Side-chain variants of a minibinder against a DeoR sensor domain

The starting design is a 90-residue minibinder that sits against a helix, a loop and neighbouring strands of its target, a bacterial DeoR C-terminal sensor domain-containing protein. All structures and binding effects described here are computed, not measured.

Target sequence: MKNIDPKRYNLSSRTILRQIGKNNISIIVDRKSRIIMKDGQRIMKQAQAIHQINSNMKITVLTSAPVCSKTRAFLLEKNIFIKEL

Starting design: NKKGRKKTDAEAYAAGRKLAGNYSPNMTAEEFDDLFGYFLDSGFSKSQAKIAMRTFMKNLLAKAKREKKNDPAAIKELENAMAKMEKKLN

Structure prediction before any mutation:
């Protein structure tokens, strides 16, 4: 795994990205509060920014936070998987 | 105990096809598990979730064979992950 400068994808410097493979990037969301639909929308926009640079990039969210089931389903429909840290 | 509109088998087939159209054919066995959970949480019966999952895998494999025809190892890895899911669906 290697850290990726989020500016490569026009993302905020606070965004934590790790490249896991050639076409596989993880967005790290390390927090205690539940991930809700507002967060899902933000993550989708981050994924869209990544896809503007590499449309074949597989995107995974790594988080220790609880995830609202509606938000998990929304992200899965967008081909964004959520995994535990 | 039935709540709200009952989903149909046709809707399960459609859900599997639609989702496969948006997915990259580089999924792992764990990601197939997550997706089966998604279908179960989408208001499908267990039988219908299996329909959606098999339809998704069939369409995704066809996509992989078109897009990765020069990479038989990648196709084999996908087939192996799908075989693990198929064992769970039986």
């Amino acid at each position: 795994m290697k850290n990726i400068d989020p500016k490569r994808y026009n993302l905020s410097s606070r965004t934590i990205l790790r490249q896991i493979g050639k076409n596989n990037i993880s967005i790290i969301v390390d927090r205690k509060s539940r991930i809700i639909m507002k967060d899902g929308q933000r993550i989708m926009k981050q994924a869209q920014a990544i896809h503007q640079i590499n449309s074949n990039m597989k995107i995974t969210v790594l988080t220790s936070a609880p995830v609202c089931s509606k938000t998990r389903a929304f992200l899965l429909e967008k081909n964004i998987f959520i995994k535990e840290l | 105990n039935k709540k709200g509109r009952k989903k149909t088998d046709a809707e399960a087939y459609a859900a599997g096809r639609k989702l496969a159209g948006n997915y990259s054919p580089n999924m792992t066995a764990e990601e197939f598990d997550d997706l089966f959970g998604y279908f179960l949480d989408s208001g499908f019966s267990k039988s219908q979730a299996k329909i959606a999952m098999r339809t998704f895998m069939k369409n995704l494999l066809a996509k992989a064979k078109r897009e990765k025809k020069n990479d038989p190892a990648a196709i084999k890895e996908l087939e192996n992950a799908m075989a693990k899911m198929e064992k769970k669906l039986n």

Leu19, in the binder's first helix, rests against target Glu77. In the following loop, Tyr23 lies against target Asn79 and Phe81 and hydrogen-bonds to the backbone of Leu76, while the backbone of binder Asn26 hydrogen-bonds to target Lys58. From the binder's second helix, Glu31 forms salt bridges with target Lys58 and Lys83 and, like binder Asp34, touches target Phe81. Binder Tyr38 covers target Ala73, Leu76 and Glu77, with a hydrogen bond to the last.

Each variant is made from, and compared with, the parent sequence, meaning the best design so far. Substitutions are always in the binder.

Is it worth changing Tyr23 to Leu? Probably, yes: a gain in binding is predicted. This loop position gives up its hydrogen bond to target Leu76 and its contact with Asn79, but stays against Phe81. Binder Leu19 and Leu35 now both reach target Leu76, which suggests that the smaller side chain lets the nonpolar surfaces settle closer together. Leu23 is carried forward.

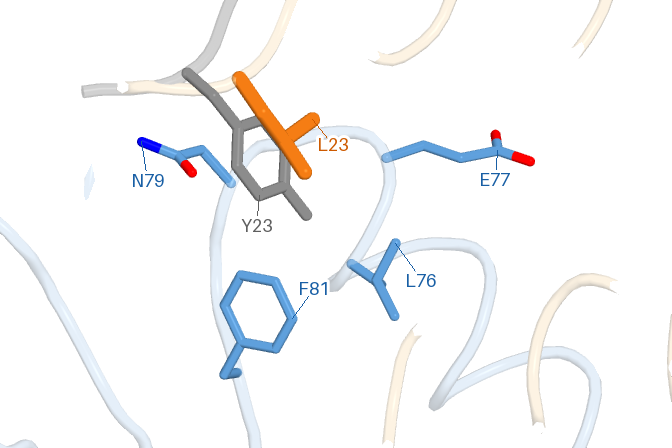
Binder Tyr23 to Leu, with the old side chain in gray, the new one in orange, and target Leu76, Glu77, Asn79 and Phe81 in blue. These views use one predicted model apiece and draw its polar contacts as dashes; the text counts only contacts that most of the models share.

What is the expected effect of Asn1 to Tyr together with Glu31 to Trp? The pair is expected to diminish binding greatly. Asn1, at the binder's tip, has no lasting contact with the target, whereas Glu31 pairs with target Lys58 and Lys83. The variant cannot be placed reliably on the target. Replacing that acid with a bulky neutral ring is the likelier cause, though the substitutions are not tested separately.

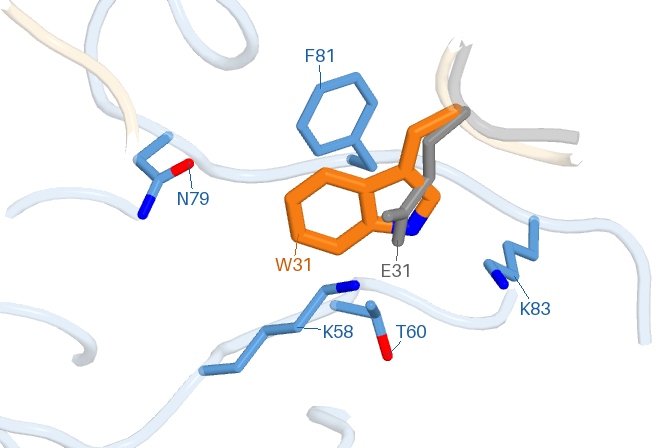
Glu31 to Trp, overlaid on the parent's pose, with target Lys58, Thr60, Asn79, Phe81 and Lys83.

Should Asn1 to Gln with Thr28 to Trp be considered a downgrade? Yes, a predicted downgrade. Position 1 still has no stable partner. In the binder's loop, Thr28 only grazes target Lys58 and Lys83, while tryptophan lies against both and against target Asn24. Binder Leu23, however, loses target Phe81, so the large ring may gain its contacts at the expense of a more useful one.

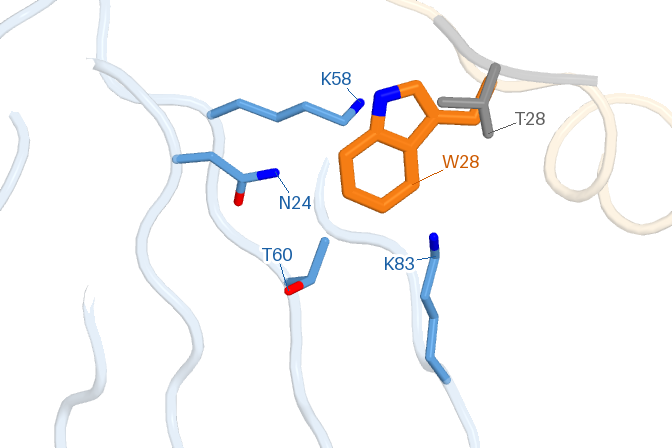
Thr28 to Trp, with target Asn24, Lys58, Thr60 and Lys83.

Would changing Asp34 to Ile pay off in this parent sequence? Probably not; binding is predicted to fall sharply. Asp34, in the second helix, touches target Phe81, and with isoleucine no dependable bound arrangement emerges. A nonpolar side chain would ordinarily suit an aromatic neighbour, so the contacts do not explain this result.

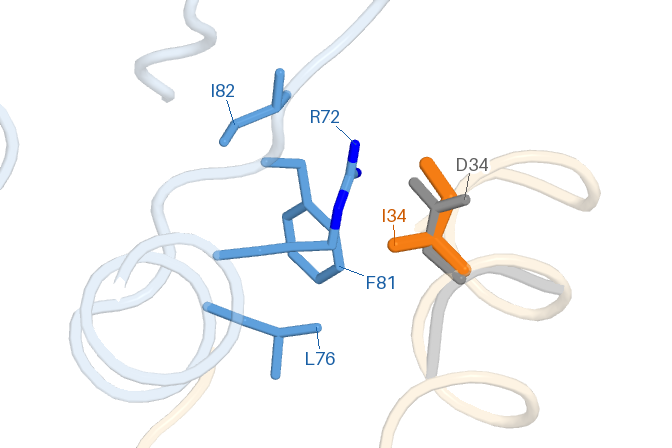
Asp34 to Ile, overlaid on the parent's pose, with target Arg72, Leu76, Phe81 and Ile82.

What should Met27 to Glu plus Glu31 to Trp do to binding? They are expected to weaken it severely. In the parent, loop residue Met27 leans on target Phe81, and Glu31 engages that ring and the nearby lysines. The variant's position on the target is uncertain. An acid at 27 apparently cannot stand in for the one lost at 31, and removing methionine may add a cost of its own.

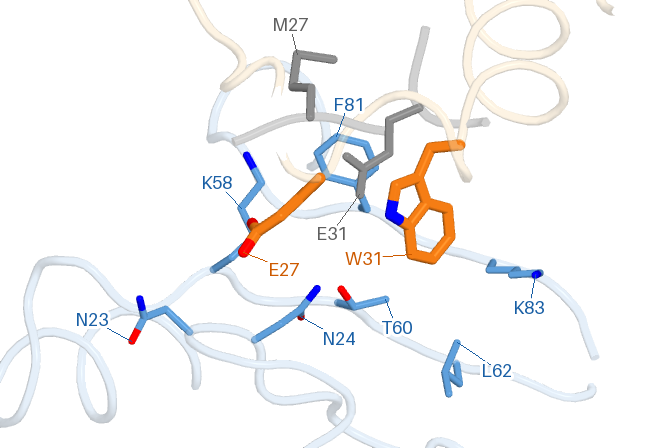
Glu31 to Trp and Met27 to Glu, with target Asn23, Asn24, Lys58, Thr60, Leu62, Phe81 and Lys83.

Is Ser24 to Thr with Met27 to Glu a step down from the parent sequence? Yes, a large one in the prediction. Both lie in the binder's loop, where Ser24 brushes target Asn79 and Met27 meets target Phe81. No convincing complex results, even with Glu31 intact. A charge probably sits poorly where methionine covers the ring, but the branched threonine could also disturb the loop.

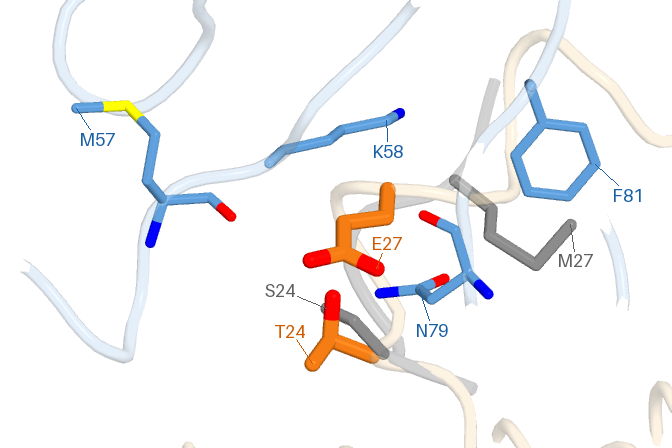
Met27 to Glu and Ser24 to Thr, overlaid on the parent's pose, with target Met57, Lys58, Asn79 and Phe81.

Are Leu23 to Val and Tyr38 to Ala worth making together? Probably not; a steep loss of binding is predicted. Leu23 reaches target Phe81, and Tyr38 spans Ala73, Leu76 and Glu77 on the target's helix. With both shortened, the binder has no trustworthy placement. Lost packing and the missing tyrosine hydroxyl are plausible reasons, though neither substitution can be blamed alone.

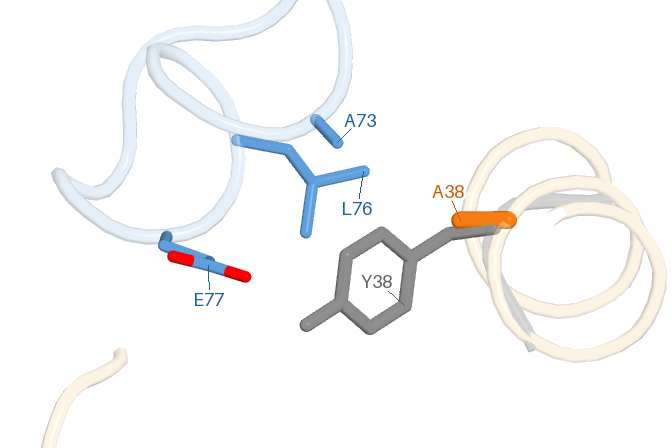
Tyr38 to Ala, overlaid on the parent's pose, with target Ala73, Leu76 and Glu77.

How is Leu35 to Thr expected to affect binding? It is expected to enhance binding greatly. Leu35, in the second helix, presses against target Leu76, whereas threonine only skims Leu76 and Phe81. Lighter contact does not itself explain such a gain, although a smaller residue might let the helix seat more comfortably. Thr35 joins the parent sequence.

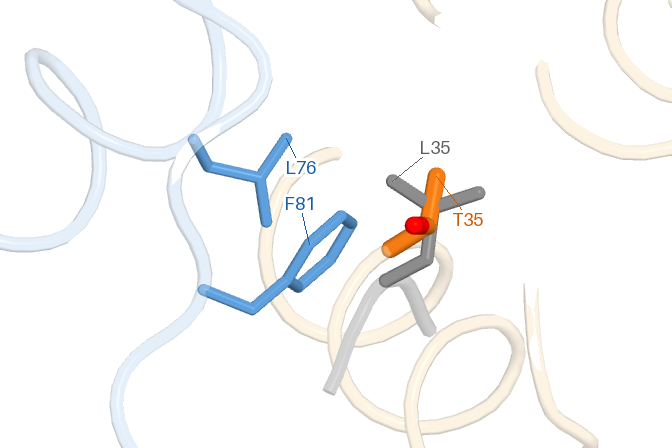
Leu35 to Thr, with target Leu76 and Phe81.

Does Tyr38 to Glu count as a downgrade? Yes, a severe downgrade is predicted. The tyrosine lies across the target's helix and hydrogen-bonds to its Glu77, and the glutamate variant finds no well-defined position. The likely trouble is that glutamate takes away a broad packing surface while bringing a negative charge close to that target acid.

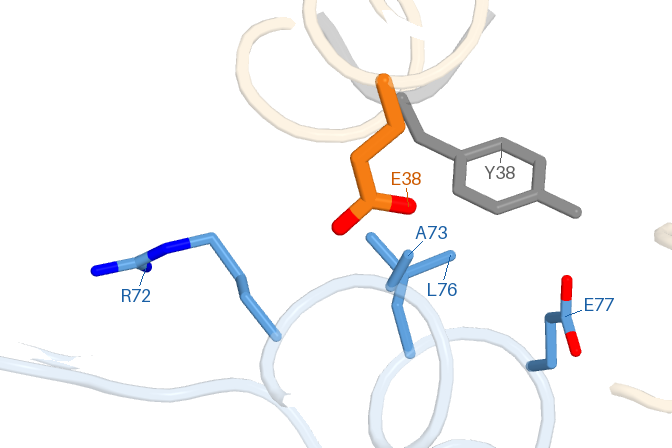
Tyr38 to Glu, overlaid on the parent's pose, with target Arg72, Ala73, Leu76 and Glu77.

Is Glu31 to Leu worthwhile? Probably not; predicted binding drops a long way. Glu31 touches target Phe81 and Lys83 and forms salt bridges with Lys58 and Lys83. Leucine could offer packing but no charge, and the variant has no reliable fit. Because this substitution comes alone, it shows that position 31 matters, probably through its charge pairing.

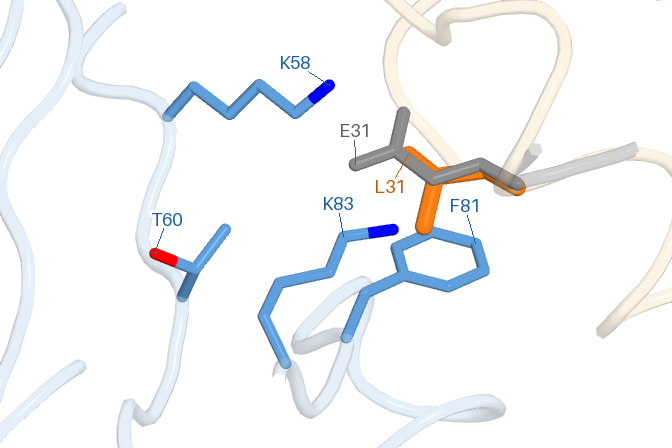
Glu31 to Leu, overlaid on the parent's pose, with target Lys58, Thr60, Phe81 and Lys83.

What effect is expected from Asn22 to Lys combined with Asp34 to Ile? They are expected to improve binding. In the first helix, Asn22 hardly reaches target Glu77 and Asn79, but lysine makes a salt bridge with Glu77. Asp34, which in this parent pairs with target Lys83, gives way to an isoleucine that keeps the contact with target Phe81 and lies along Lys83. Binder Leu23 also gains target Leu76.

The earlier variant with Ile34 fares very badly, so its value seems to depend on context, here Thr35, Lys22 or both. Neither new substitution can take sole credit, and both are carried forward.

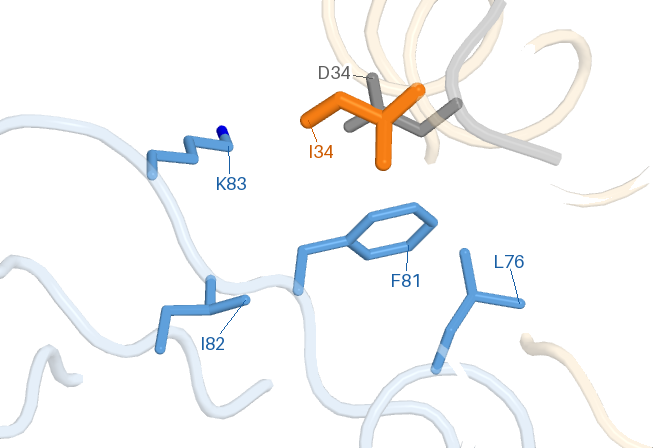
Asp34 to Ile, with target Leu76, Phe81, Ile82 and Lys83.

Would Glu31 to Val with Ile34 to Phe set the design back? Yes, it is modelled as a major setback. Both parent residues sit against target Phe81 and Lys83, and the variant cannot be positioned with any certainty. Valine cannot make the salt bridges of Glu31, and phenylalanine may crowd the target's ring, but their shares of the loss are unknown.

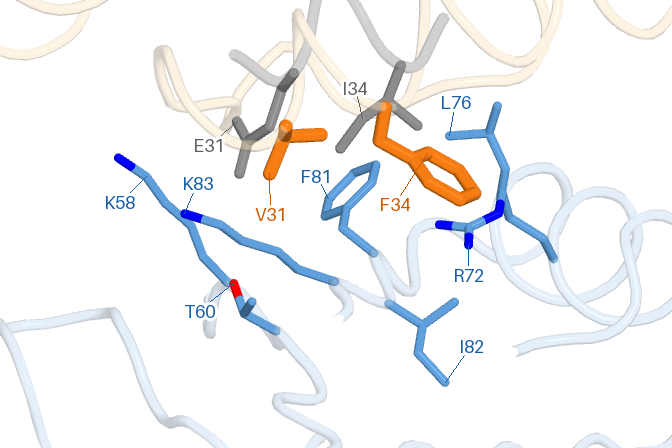
Ile34 to Phe and Glu31 to Val, with target Lys58, Thr60, Arg72, Leu76, Phe81, Ile82 and Lys83.

Is there anything to gain from Ile34 to Val? Probably not; binding is predicted to fall. Valine, shorter by a carbon, keeps target Phe81 but no longer reaches Lys83. Binder Leu23 also loses target Phe81, and binder Glu31 loses both its packing and its salt bridge with target Lys83. Isoleucine's extra bulk appears to help hold the surrounding contacts in place.

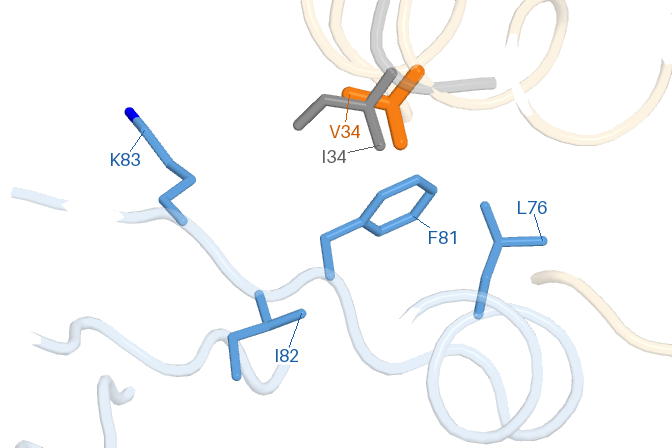
Ile34 to Val, with target Leu76, Phe81, Ile82 and Lys83.

What does Glu31 to Leu do now that the parent sequence has Lys22 and Ile34? It is again expected to diminish binding greatly. Without the acid that bridges target Lys58 and Lys83, no credible complex is modelled. The added salt bridge and packing elsewhere do not seem to compensate.

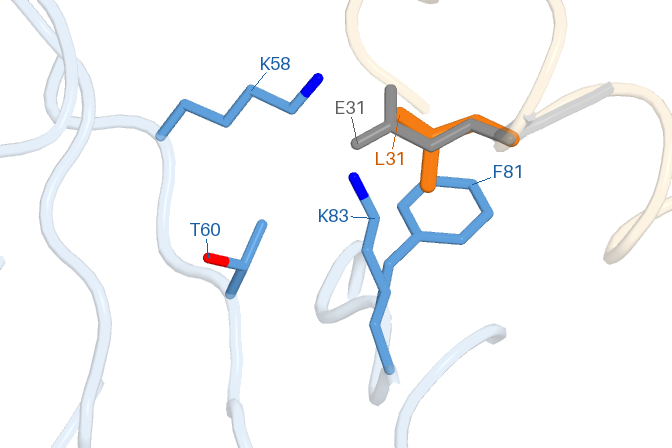
Glu31 to Leu, overlaid on this parent's pose, with target Lys58, Thr60, Phe81 and Lys83.

Should Ser24 to Asn be seen as a downgrade? No, it is predicted to be essentially a lateral move. Either loop residue hydrogen-bonds to target Asn79 through its backbone, which may be why the exchange is tolerated. Asparagine adds some packing against Asn79 without clear benefit, and the parent keeps Ser24.

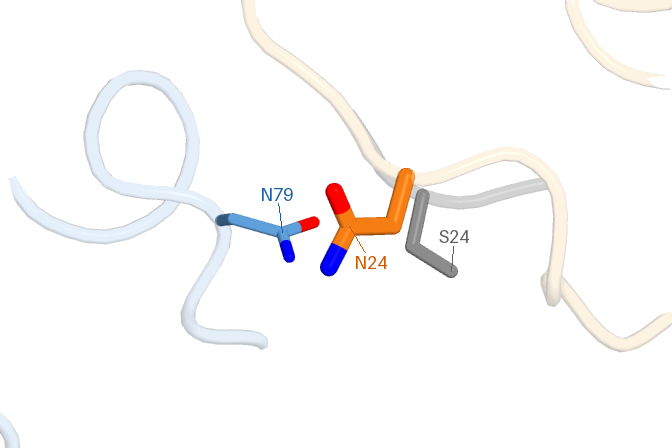
Ser24 to Asn, with target Asn79.

Is Leu19 to Pro worth adopting? Probably not; a large loss of binding is predicted. Leu19 rests against target Leu76 and Glu77, and with proline the binder's placement becomes unreliable. Proline lacks the backbone amide hydrogen that a helix uses, so it may distort the first helix as well as remove that packing.

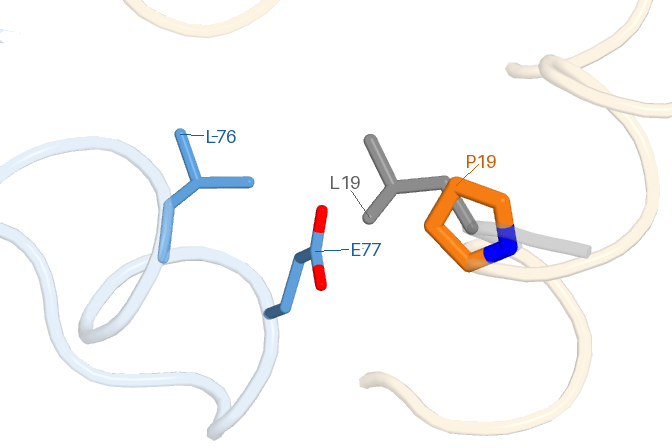
Leu19 to Pro, overlaid on the parent's pose, with target Leu76 and Glu77.

What is expected of Lys22 to Arg together with Glu31 to Tyr? Much weaker binding is expected. Lys22 pairs with target Glu77, and Glu31 with target Lys58 and Lys83, while the variant has no clear way of sitting on the target. Arginine preserves the positive charge, so losing the acid is the more plausible cause, although arginine is not tested alone.

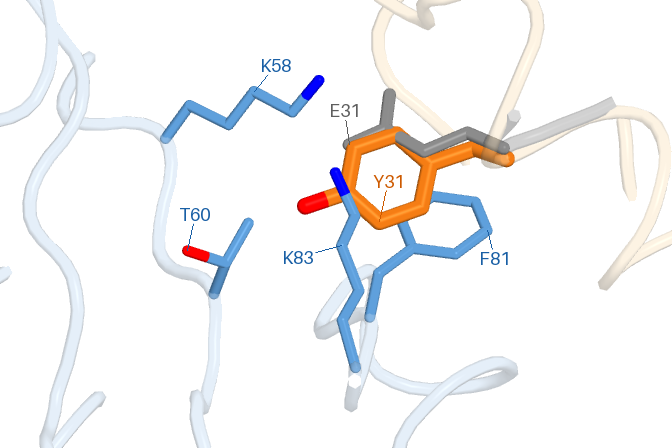
Glu31 to Tyr, overlaid on the parent's pose, with target Lys58, Thr60, Phe81 and Lys83.

The best design overall carries Asn22 to Lys, Tyr23 to Leu, Asp34 to Ile and Leu35 to Thr. It is predicted to bind far better than the start, and its interface is modelled with confidence.

Final design: NKKGRKKTDAEAYAAGRKLAGKLSPNMTAEEFDITFGYFLDSGFSKSQAKIAMRTFMKNLLAKAKREKKNDPAAIKELENAMAKMEKKLN

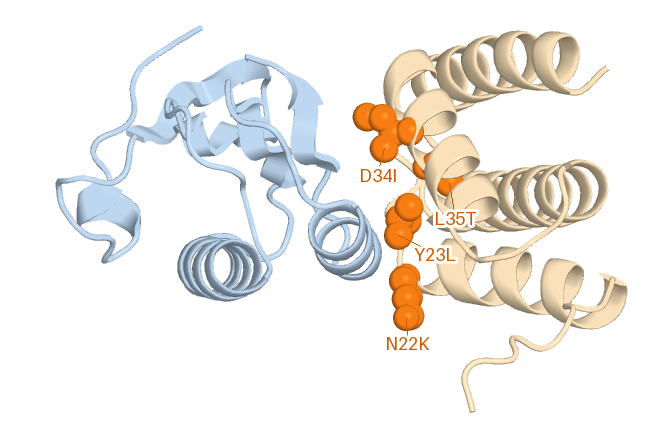
The whole final complex, with the target in pale blue, the binder in pale orange and the side chains that differ from the start as orange spheres.

What, then, does this target want from a binder? The predictions favor nonpolar cover over target Leu76 and Phe81, supplied by binder Leu19, Leu23, Met27 and Ile34, with Tyr38 lying across the target's helix and hydrogen-bonding to its Glu77. Fit seems to count for more than bulk: leucine is preferred to tyrosine at 23, and threonine to leucine at 35. Isoleucine is preferred to valine at 34, but appears in an improved design only alongside Lys22 and Thr35.

Around that patch, the predictions favor complementary charges. Binder Glu31, facing target Lys58 and Lys83, is the best supported, since every variant replacing it fares far worse. In the final model, binder Lys22 also pairs with target Glu77 and binder Glu30 with target Lys83, while the loop backbone at Ser24 and Asn26 holds target Asn79 and Lys58, respectively. The predictions argue against removing the acid at 31, or placing an acid at 38 or proline at 19. On the weaker evidence of paired substitutions, they also discourage an acid at 27, large rings at 28 or 34, and shortening 23 and 38 together.